# Designing a nanobody against NifZ

The target is the bacterial nitrogen fixation protein NifZ.

Target sequence: MKISRDSDVIEIDKEPVFDYGQKVRSSKNIRNDGTYRGKEIGEILVKKGDIGYVTSIGTFLQQFYIYGVDFYEQGNVVGMKAKELEPIEEESHA

Starting nanobody, numbered sequentially along the chain: EVQLQASGGGLVQAGGSLRLSCAASGRTSNIDDIAWFRQAPGKEREFVTAIEWSDGKTSYTDSVKGRFTISRDNAKNTVYLEMNSLKPEDTAVYYCATHEAIPGIPGIRYDFYQYWGQGTQVTVSS

Backbone model:
Amino acid sequence: MKISRDSDVIEIDKEPVFDYGQKVRSSKNIRNDGTYRGKEIGEILVKKGDIGYVTSIGTFLQQFYIYGVDFYEQGNVVGMKAKELEPIEEESHA
Amino acid sequence: EVQLQASGGGLVQAGGSLRLSCAASGRTSNIDDIAWFRQAPGKEREFVTAIEWSDGKTSYTDSVKGRFTISRDNAKNTVYLEMNSLKPEDTAVYYCATHEAIPGIPGIRYDFYQYWGQGTQVTVSS
Repeated sequence: MKISRDSDVIEIDKEPVFDYGQKVRSSKNIRNDGTYRGKEIGEILVKKGDIGYVTSIGTFLQQFYIYGVDFYEQGNVVGMKAKELEPIEEESHA
Repeated sequence: EVQLQASGGGLVQAGGSLRLSCAASGRTSNIDDIAWFRQAPGKEREFVTAIEWSDGKTSYTDSVKGRFTISRDNAKNTVYLEMNSLKPEDTAVYYCATHEAIPGIPGIRYDFYQYWGQGTQVTVSS
């Protein structure tokens, strides 16, 4: 895996698109490439469609936000890009 | 604004040993870990090992477990990779890399390593 240059769109001159505590859904499968501690290389950390809550917001080199998302069904907190997440609107009264 | 300097590479025979160093400078107060990656000719860069900056917990890719040891010298902001029982397949350019801590994320994906050292060549002859 090489460092991608196509993710260098500047995002951080705007507010984060997701807030702390926001419910989100992953739009990607994420496997451990060796850098996630406590899991085997290749192990699935996030499945497409997994639901989580934003627990932290960081930045990459003054370019884009990194969202720490607690994917509670898998038990993993994984850093995600905004384009890898979809918002989940809270259900209105039912 | 973190600079990393990797050094210690060289040519060794199979079964030999080398010790690599990764010296960190600049704004190092908030880095999360230092990891080693390697890239063999014609292959993609791959994770080798990492050490967490705060608590010293380590991780290793399977192919180096039992042969490589990562450690940290707290006083020097330097991480070492001791490589023993080297094999020809360990031949690669070795890179150290780091990223700033993101509270609440216990590890980080390869794509989010922010600062990279220049590589140091390790060549293992058979």

All structures and binding changes here are computed predictions, not measurements.

## Design 1: P106L and Y110H

What is modeled here is P106L with Y110H, and the pair appears to impair binding severely. In the starting binder's CDR3 loop, P106 rests against target Y36 and V77, while Y110 hydrogen-bonds through its backbone to target D33. The variant has no reliable docked position. Losing proline's rigidity may unsettle the loop, but either mutation could be responsible. The start remains the running best.

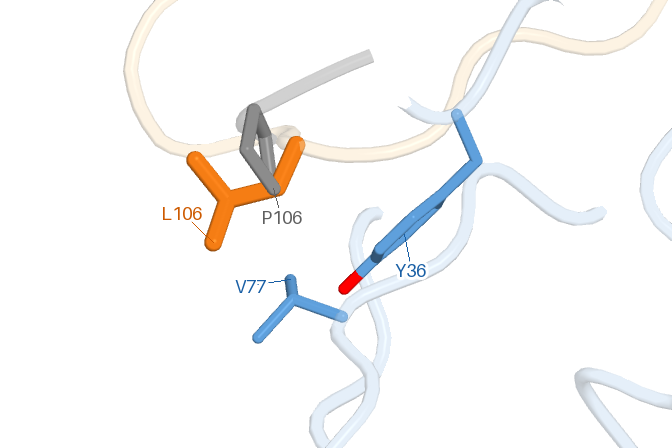
P106L near target Y36 and V77, with the old side chain gray, the new one orange and target residues blue. These views use one predicted model apiece and draw its polar contacts as dashes; a bond that most other predictions lack is treated as absent in the text.

## Design 2: K57W and R109N

The K57W/R109N variant loses much of its predicted affinity. Binder K57, in CDR2, makes no lasting target contact. R109, in CDR3, lies against target I30, hydrogen-bonds to the backbone of G79 and forms a salt bridge with E84. The variant cannot be placed with confidence, which makes the well-connected arginine the likelier loss.

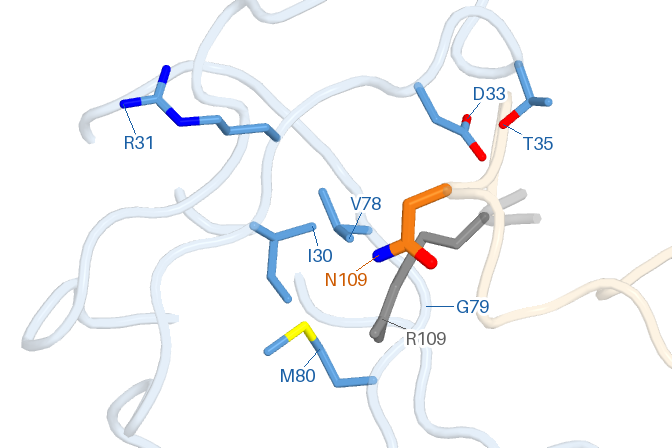
R109N among target residues including I30, D33, T35 and G79.

## Design 3: R109N

The binder bearing R109N alone is predicted to engage the target far less tightly than the running best does. Its placement is again uncertain, so this mutation does damage without K57W. Asparagine is short and neutral, and probably cannot replace arginine's reach toward target G79 or its charge pairing with E84.

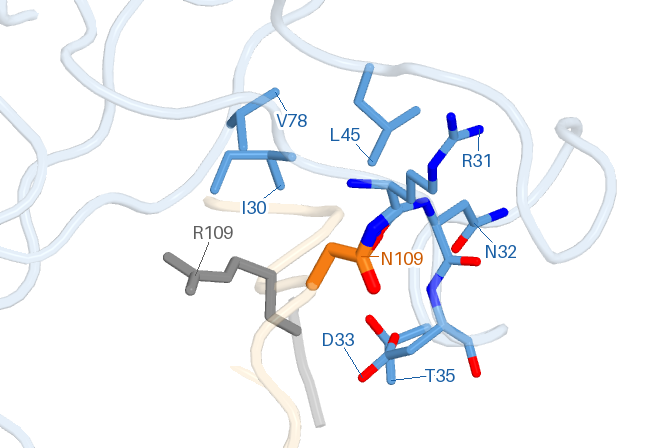
R109N with nearby target residues including I30, R31, D33 and T35.

## Design 4: F112Y and Y113F

Think of F112Y with Y113F as a major downgrade to predicted binding. Binder F112 sits in a largely nonpolar patch formed by target F64, I66, G79, M80 and K81, and Y113 touches target T35. The mutations merely add one hydroxyl and remove another, yet no dependable complex emerges. A hydroxyl may fit poorly in the patch, though the effect of Y113F cannot be separated out.

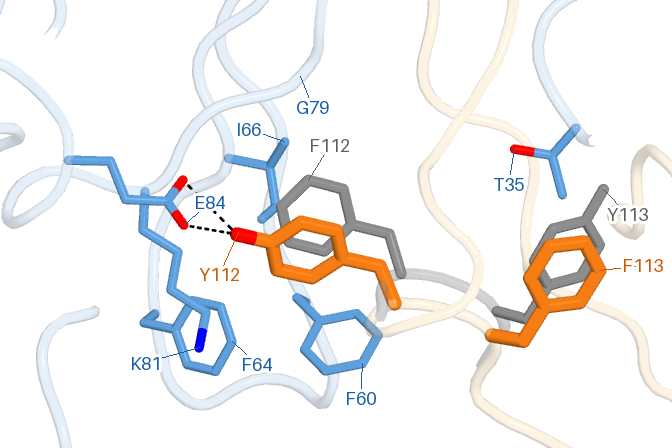
F112Y and Y113F beside target residues including T35, F64, I66 and K81.

## Design 5: E52L and P103D

Carrying E52L and P103D, the binder is impaired in predicted binding relative to the running best. In CDR2, E52 lies against target R37 and forms a salt bridge with it. Leucine keeps the contact but loses the charge pairing. In CDR3, D103 retains the backbone hydrogen bond that proline makes to target S56. The missing salt bridge is the visible explanation, although P103D may contribute.

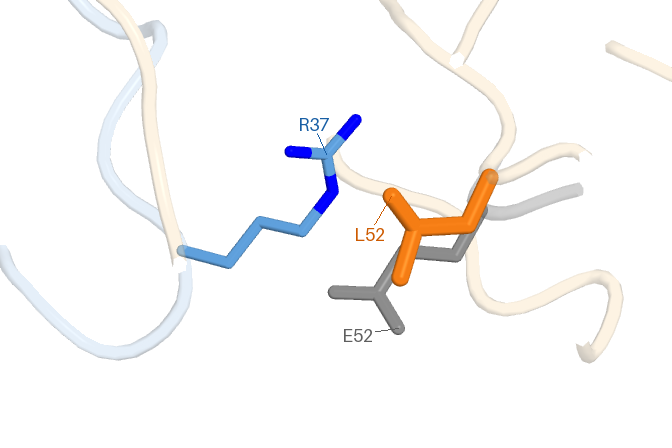
E52L next to target R37.

## Design 6: F112M and Q114R

Were the binder to take on F112M and Q114R, the expected result would be a large loss of binding. Q114, in CDR3, hydrogen-bonds to the backbone of target T59 and leans on F60 and L61. Arginine brings length and positive charge there, while methionine replaces the ring at binder 112 with a flexible chain. The docking is too uncertain to show which matters.

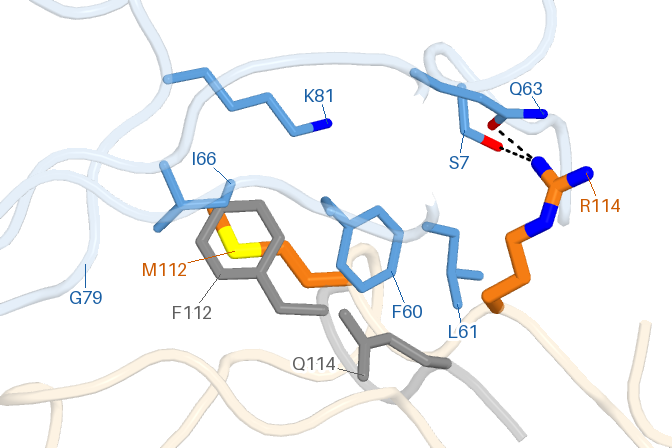
F112M and Q114R near target residues including F60, L61, I66 and K81.

## Design 7: E52R and F112K

Modeled together, E52R and F112K appear to weaken binding drastically. No trustworthy arrangement results, but chemistry suggests two problems. E52R turns the binder's partner for target R37 into a like charge, and F112K puts a positive charge into the nonpolar patch, beside target K81.

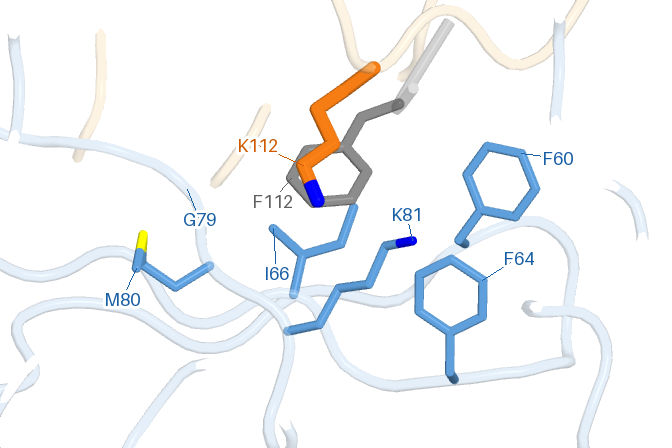
F112K laid onto the earlier design's pose, with target residues including F64, I66, M80 and K81.

## Design 8: I108L and Q114E

The I108L/Q114E variant gains substantially in predicted affinity. In CDR3, L108 keeps isoleucine's backbone hydrogen bond to target T35 and also reaches I66. E114 stays against target F60 and L61 but gives up the hydrogen bond to T59.

Elsewhere, binder D32 gains a salt bridge with target R37, and P106 gains a backbone-to-backbone hydrogen bond with that same arginine. Binder P103 loses its bond to target S56, and P106 loses contact with V77. The loop seems to settle differently, though neither mutation can take sole credit. Both are carried forward in the new running best.

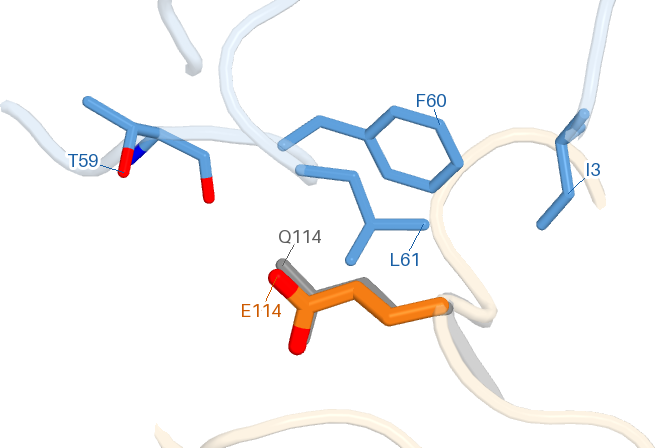
Q114E with target I3, T59, F60 and L61.

## Design 9: P106T and E114R

With P106T and E114R, the binder is expected to hold the target much less tightly than the running best does. Binder P106 now touches target Y36 and hydrogen-bonds through its backbone to R37. Threonine may loosen that geometry, while arginine reverses the binder's charge beside target F60 and L61. The variant's position is unresolved, so both remain suspects.

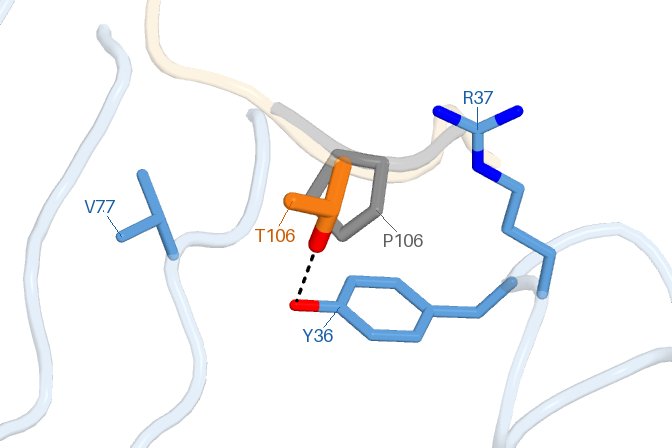
P106T beside target Y36, R37 and V77.

## Design 10: P106W and Y113A

P106W with Y113A amounts to a steep downgrade in modeled binding. Tryptophan puts a bulky side chain where the compact proline meets target Y36, and alanine removes the ring that touches target T35. Crowding and lost contact are both plausible, but there is no credible docked structure to check.

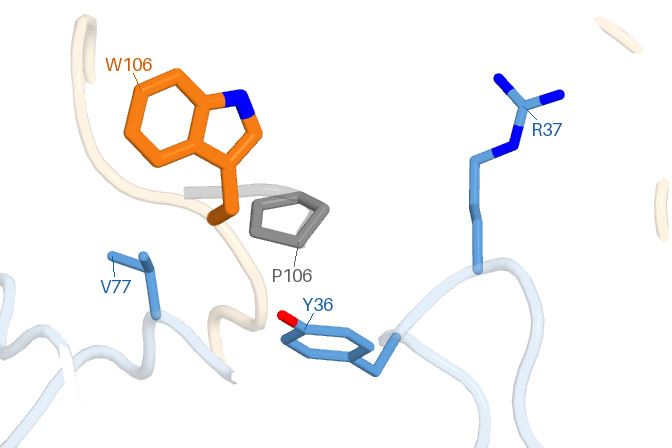
P106W with target Y36, R37 and V77.

## Design 11: D33W and E114L

Carrying D33W and E114L, the binder falls far below the running best in predicted binding. Binder D33, in CDR1, only grazes target R37. Leucine might seem suited to target F60 and L61, which E114 touches, yet the variant finds no convincing placement. Both mutations remove a negative charge, and tryptophan adds bulk near R37, but the old contacts do not settle the cause.

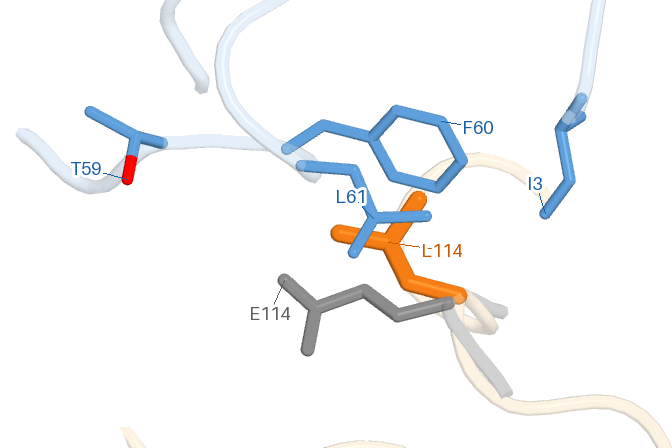
E114L laid onto the earlier design's pose, near target I3, T59, F60 and L61.

## Design 12: P106F and Y110H

Introducing P106F and Y110H would, by prediction, bring a heavy loss of binding. Phenylalanine could in principle stack with target Y36, and histidine could keep the binder's backbone bond to target D33, but the docking is unreliable. Every replacement of P106 so far accompanies a loss, hinting that its shape matters, although each comes with a second mutation.

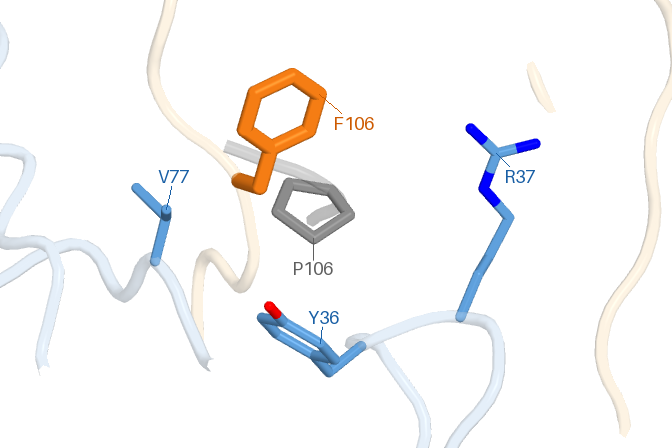
P106F near target Y36, R37 and V77.

## Design 13: Y110M

The mutation modeled here is Y110M, and it appears to enhance binding greatly. Methionine keeps the backbone hydrogen bond to target D33, and the only other contact change is that framework residue F47 no longer touches target T35. The contacts do not explain the gain, though it clearly belongs to this mutation. A flexible, nonaromatic side chain may simply fit the loop better. Y110M joins the running best.

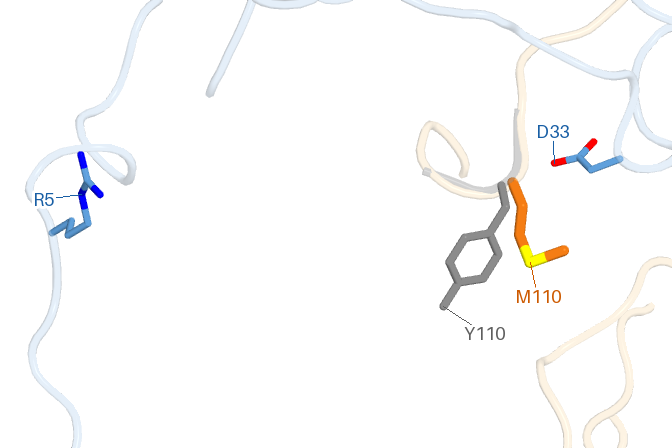
Y110M beside target R5 and D33.

## Design 14: P106T and F112M

The P106T/F112M variant suffers a large drop in predicted affinity. T106 touches target Y36 and R37 but lacks proline's backbone hydrogen bonding to R37. M112 keeps contact with target I66, G79, M80 and K81 but loses F64. Binder P103 regains its bond to target S56, and D111 forms a salt bridge with K81, evidently without compensating. The lost R37 bonding and F64 contact are both plausible causes.

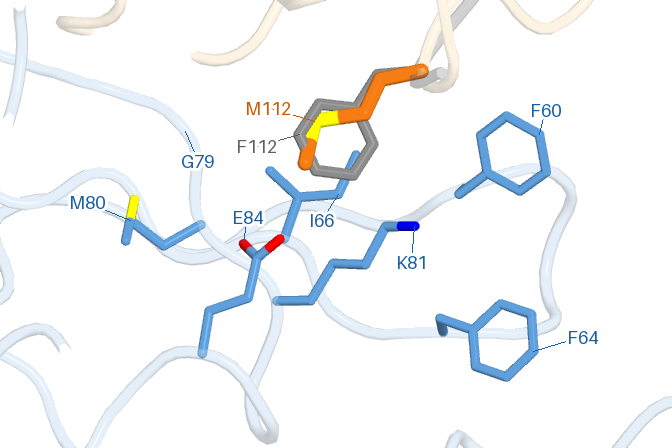
F112M among target residues including F64, I66, G79, M80 and K81.

## Design 15: R109V and F112Q

The binder bearing R109V and F112Q is predicted to bind far more weakly than the running best. Valine cannot supply arginine's salt bridge to target E84 or its side-chain hydrogen bonding, and glutamine brings a polar amide to the patch around target I66. The complex is poorly defined, consistent with disturbing two anchors at once.

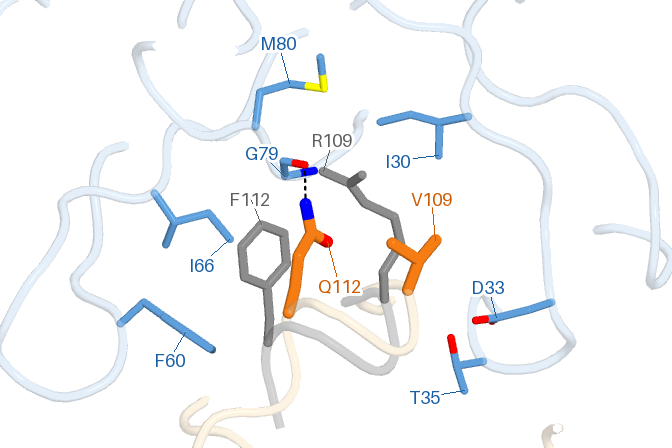
R109V and F112Q near target residues including I30, I66, G79 and M80.

## Design 16: D111E and F112L

Think of D111E with F112L as an upgrade to predicted binding. In CDR3, D111 only brushes target F60 and K81, whereas the longer glutamate forms a salt bridge with K81, despite lying near the like-charged E84. L112 keeps contact with target F64, I66 and K81 while giving up G79 and M80. Binder P103 recovers its bond to target S56, and R109 comes near the positive target K28.

The salt bridge and retained nonpolar contacts may outweigh the repulsions, though the mutations are not tested separately. Both are carried forward.

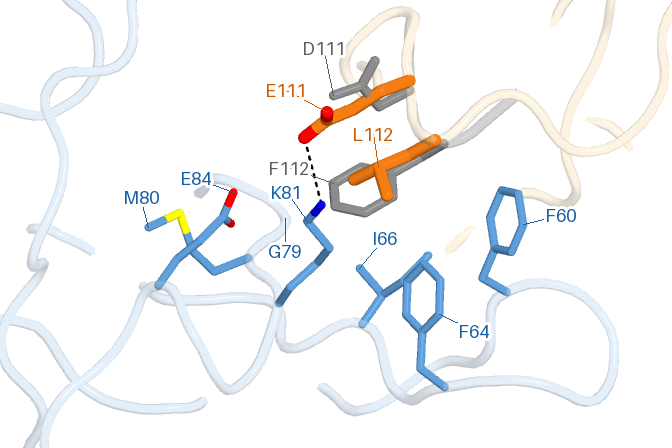
F112L and D111E with target residues including F64, I66, K81 and E84.

## The final design

Design 16 is the overall best, carrying I108L, Y110M, D111E, F112L and Q114E. It is predicted to bind far better than the start, with a confidently modeled interface.

Final sequence: EVQLQASGGGLVQAGGSLRLSCAASGRTSNIDDIAWFRQAPGKEREFVTAIEWSDGKTSYTDSVKGRFTISRDNAKNTVYLEMNSLKPEDTAVYYCATHEAIPGIPGLRMELYEYWGQGTQVTVSS

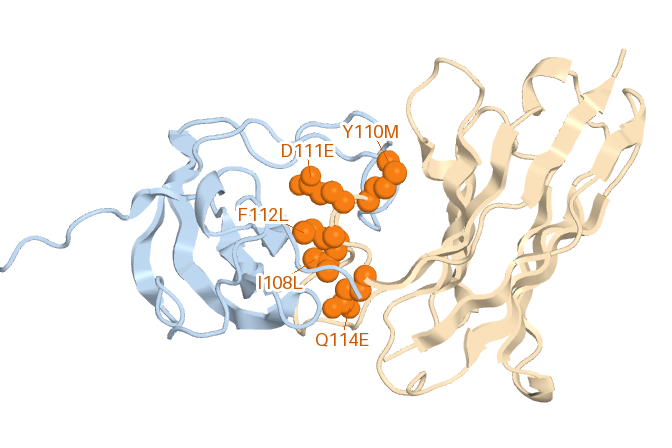
The final complex, with the target pale blue, the binder pale orange and side chains that differ from the start as orange spheres.

## What NifZ wants from a binder

The predictions favor an interface carried mainly by CDR3, with charge partners at its edges. Arginine at binder 109 reaches target I30, G79 and E84, and even replacing it alone with asparagine is very costly. Glutamate at 111 pairs with target K81, while acidic D32, D33 and E52 in the other loops surround target R37.

The target's nonpolar surface around F64 and I66 appears to suit leucine at binder 108 and leucine or phenylalanine at 112. Proline at 106 is favored against target Y36 and R37, as is glutamate at 114 beside F60 and L61, where it also bonds to the L61 backbone in the final model. Y113 stays against target T35. Methionine at 110 is the only gain traced to a single mutation.

The predictions argue against replacing P106, R109 or Y113, removing acidic partners of target R37, putting polar or charged groups or methionine at 112, and using arginine or leucine at 114. Except for R109, these cautions rest on paired mutations and are correspondingly less certain.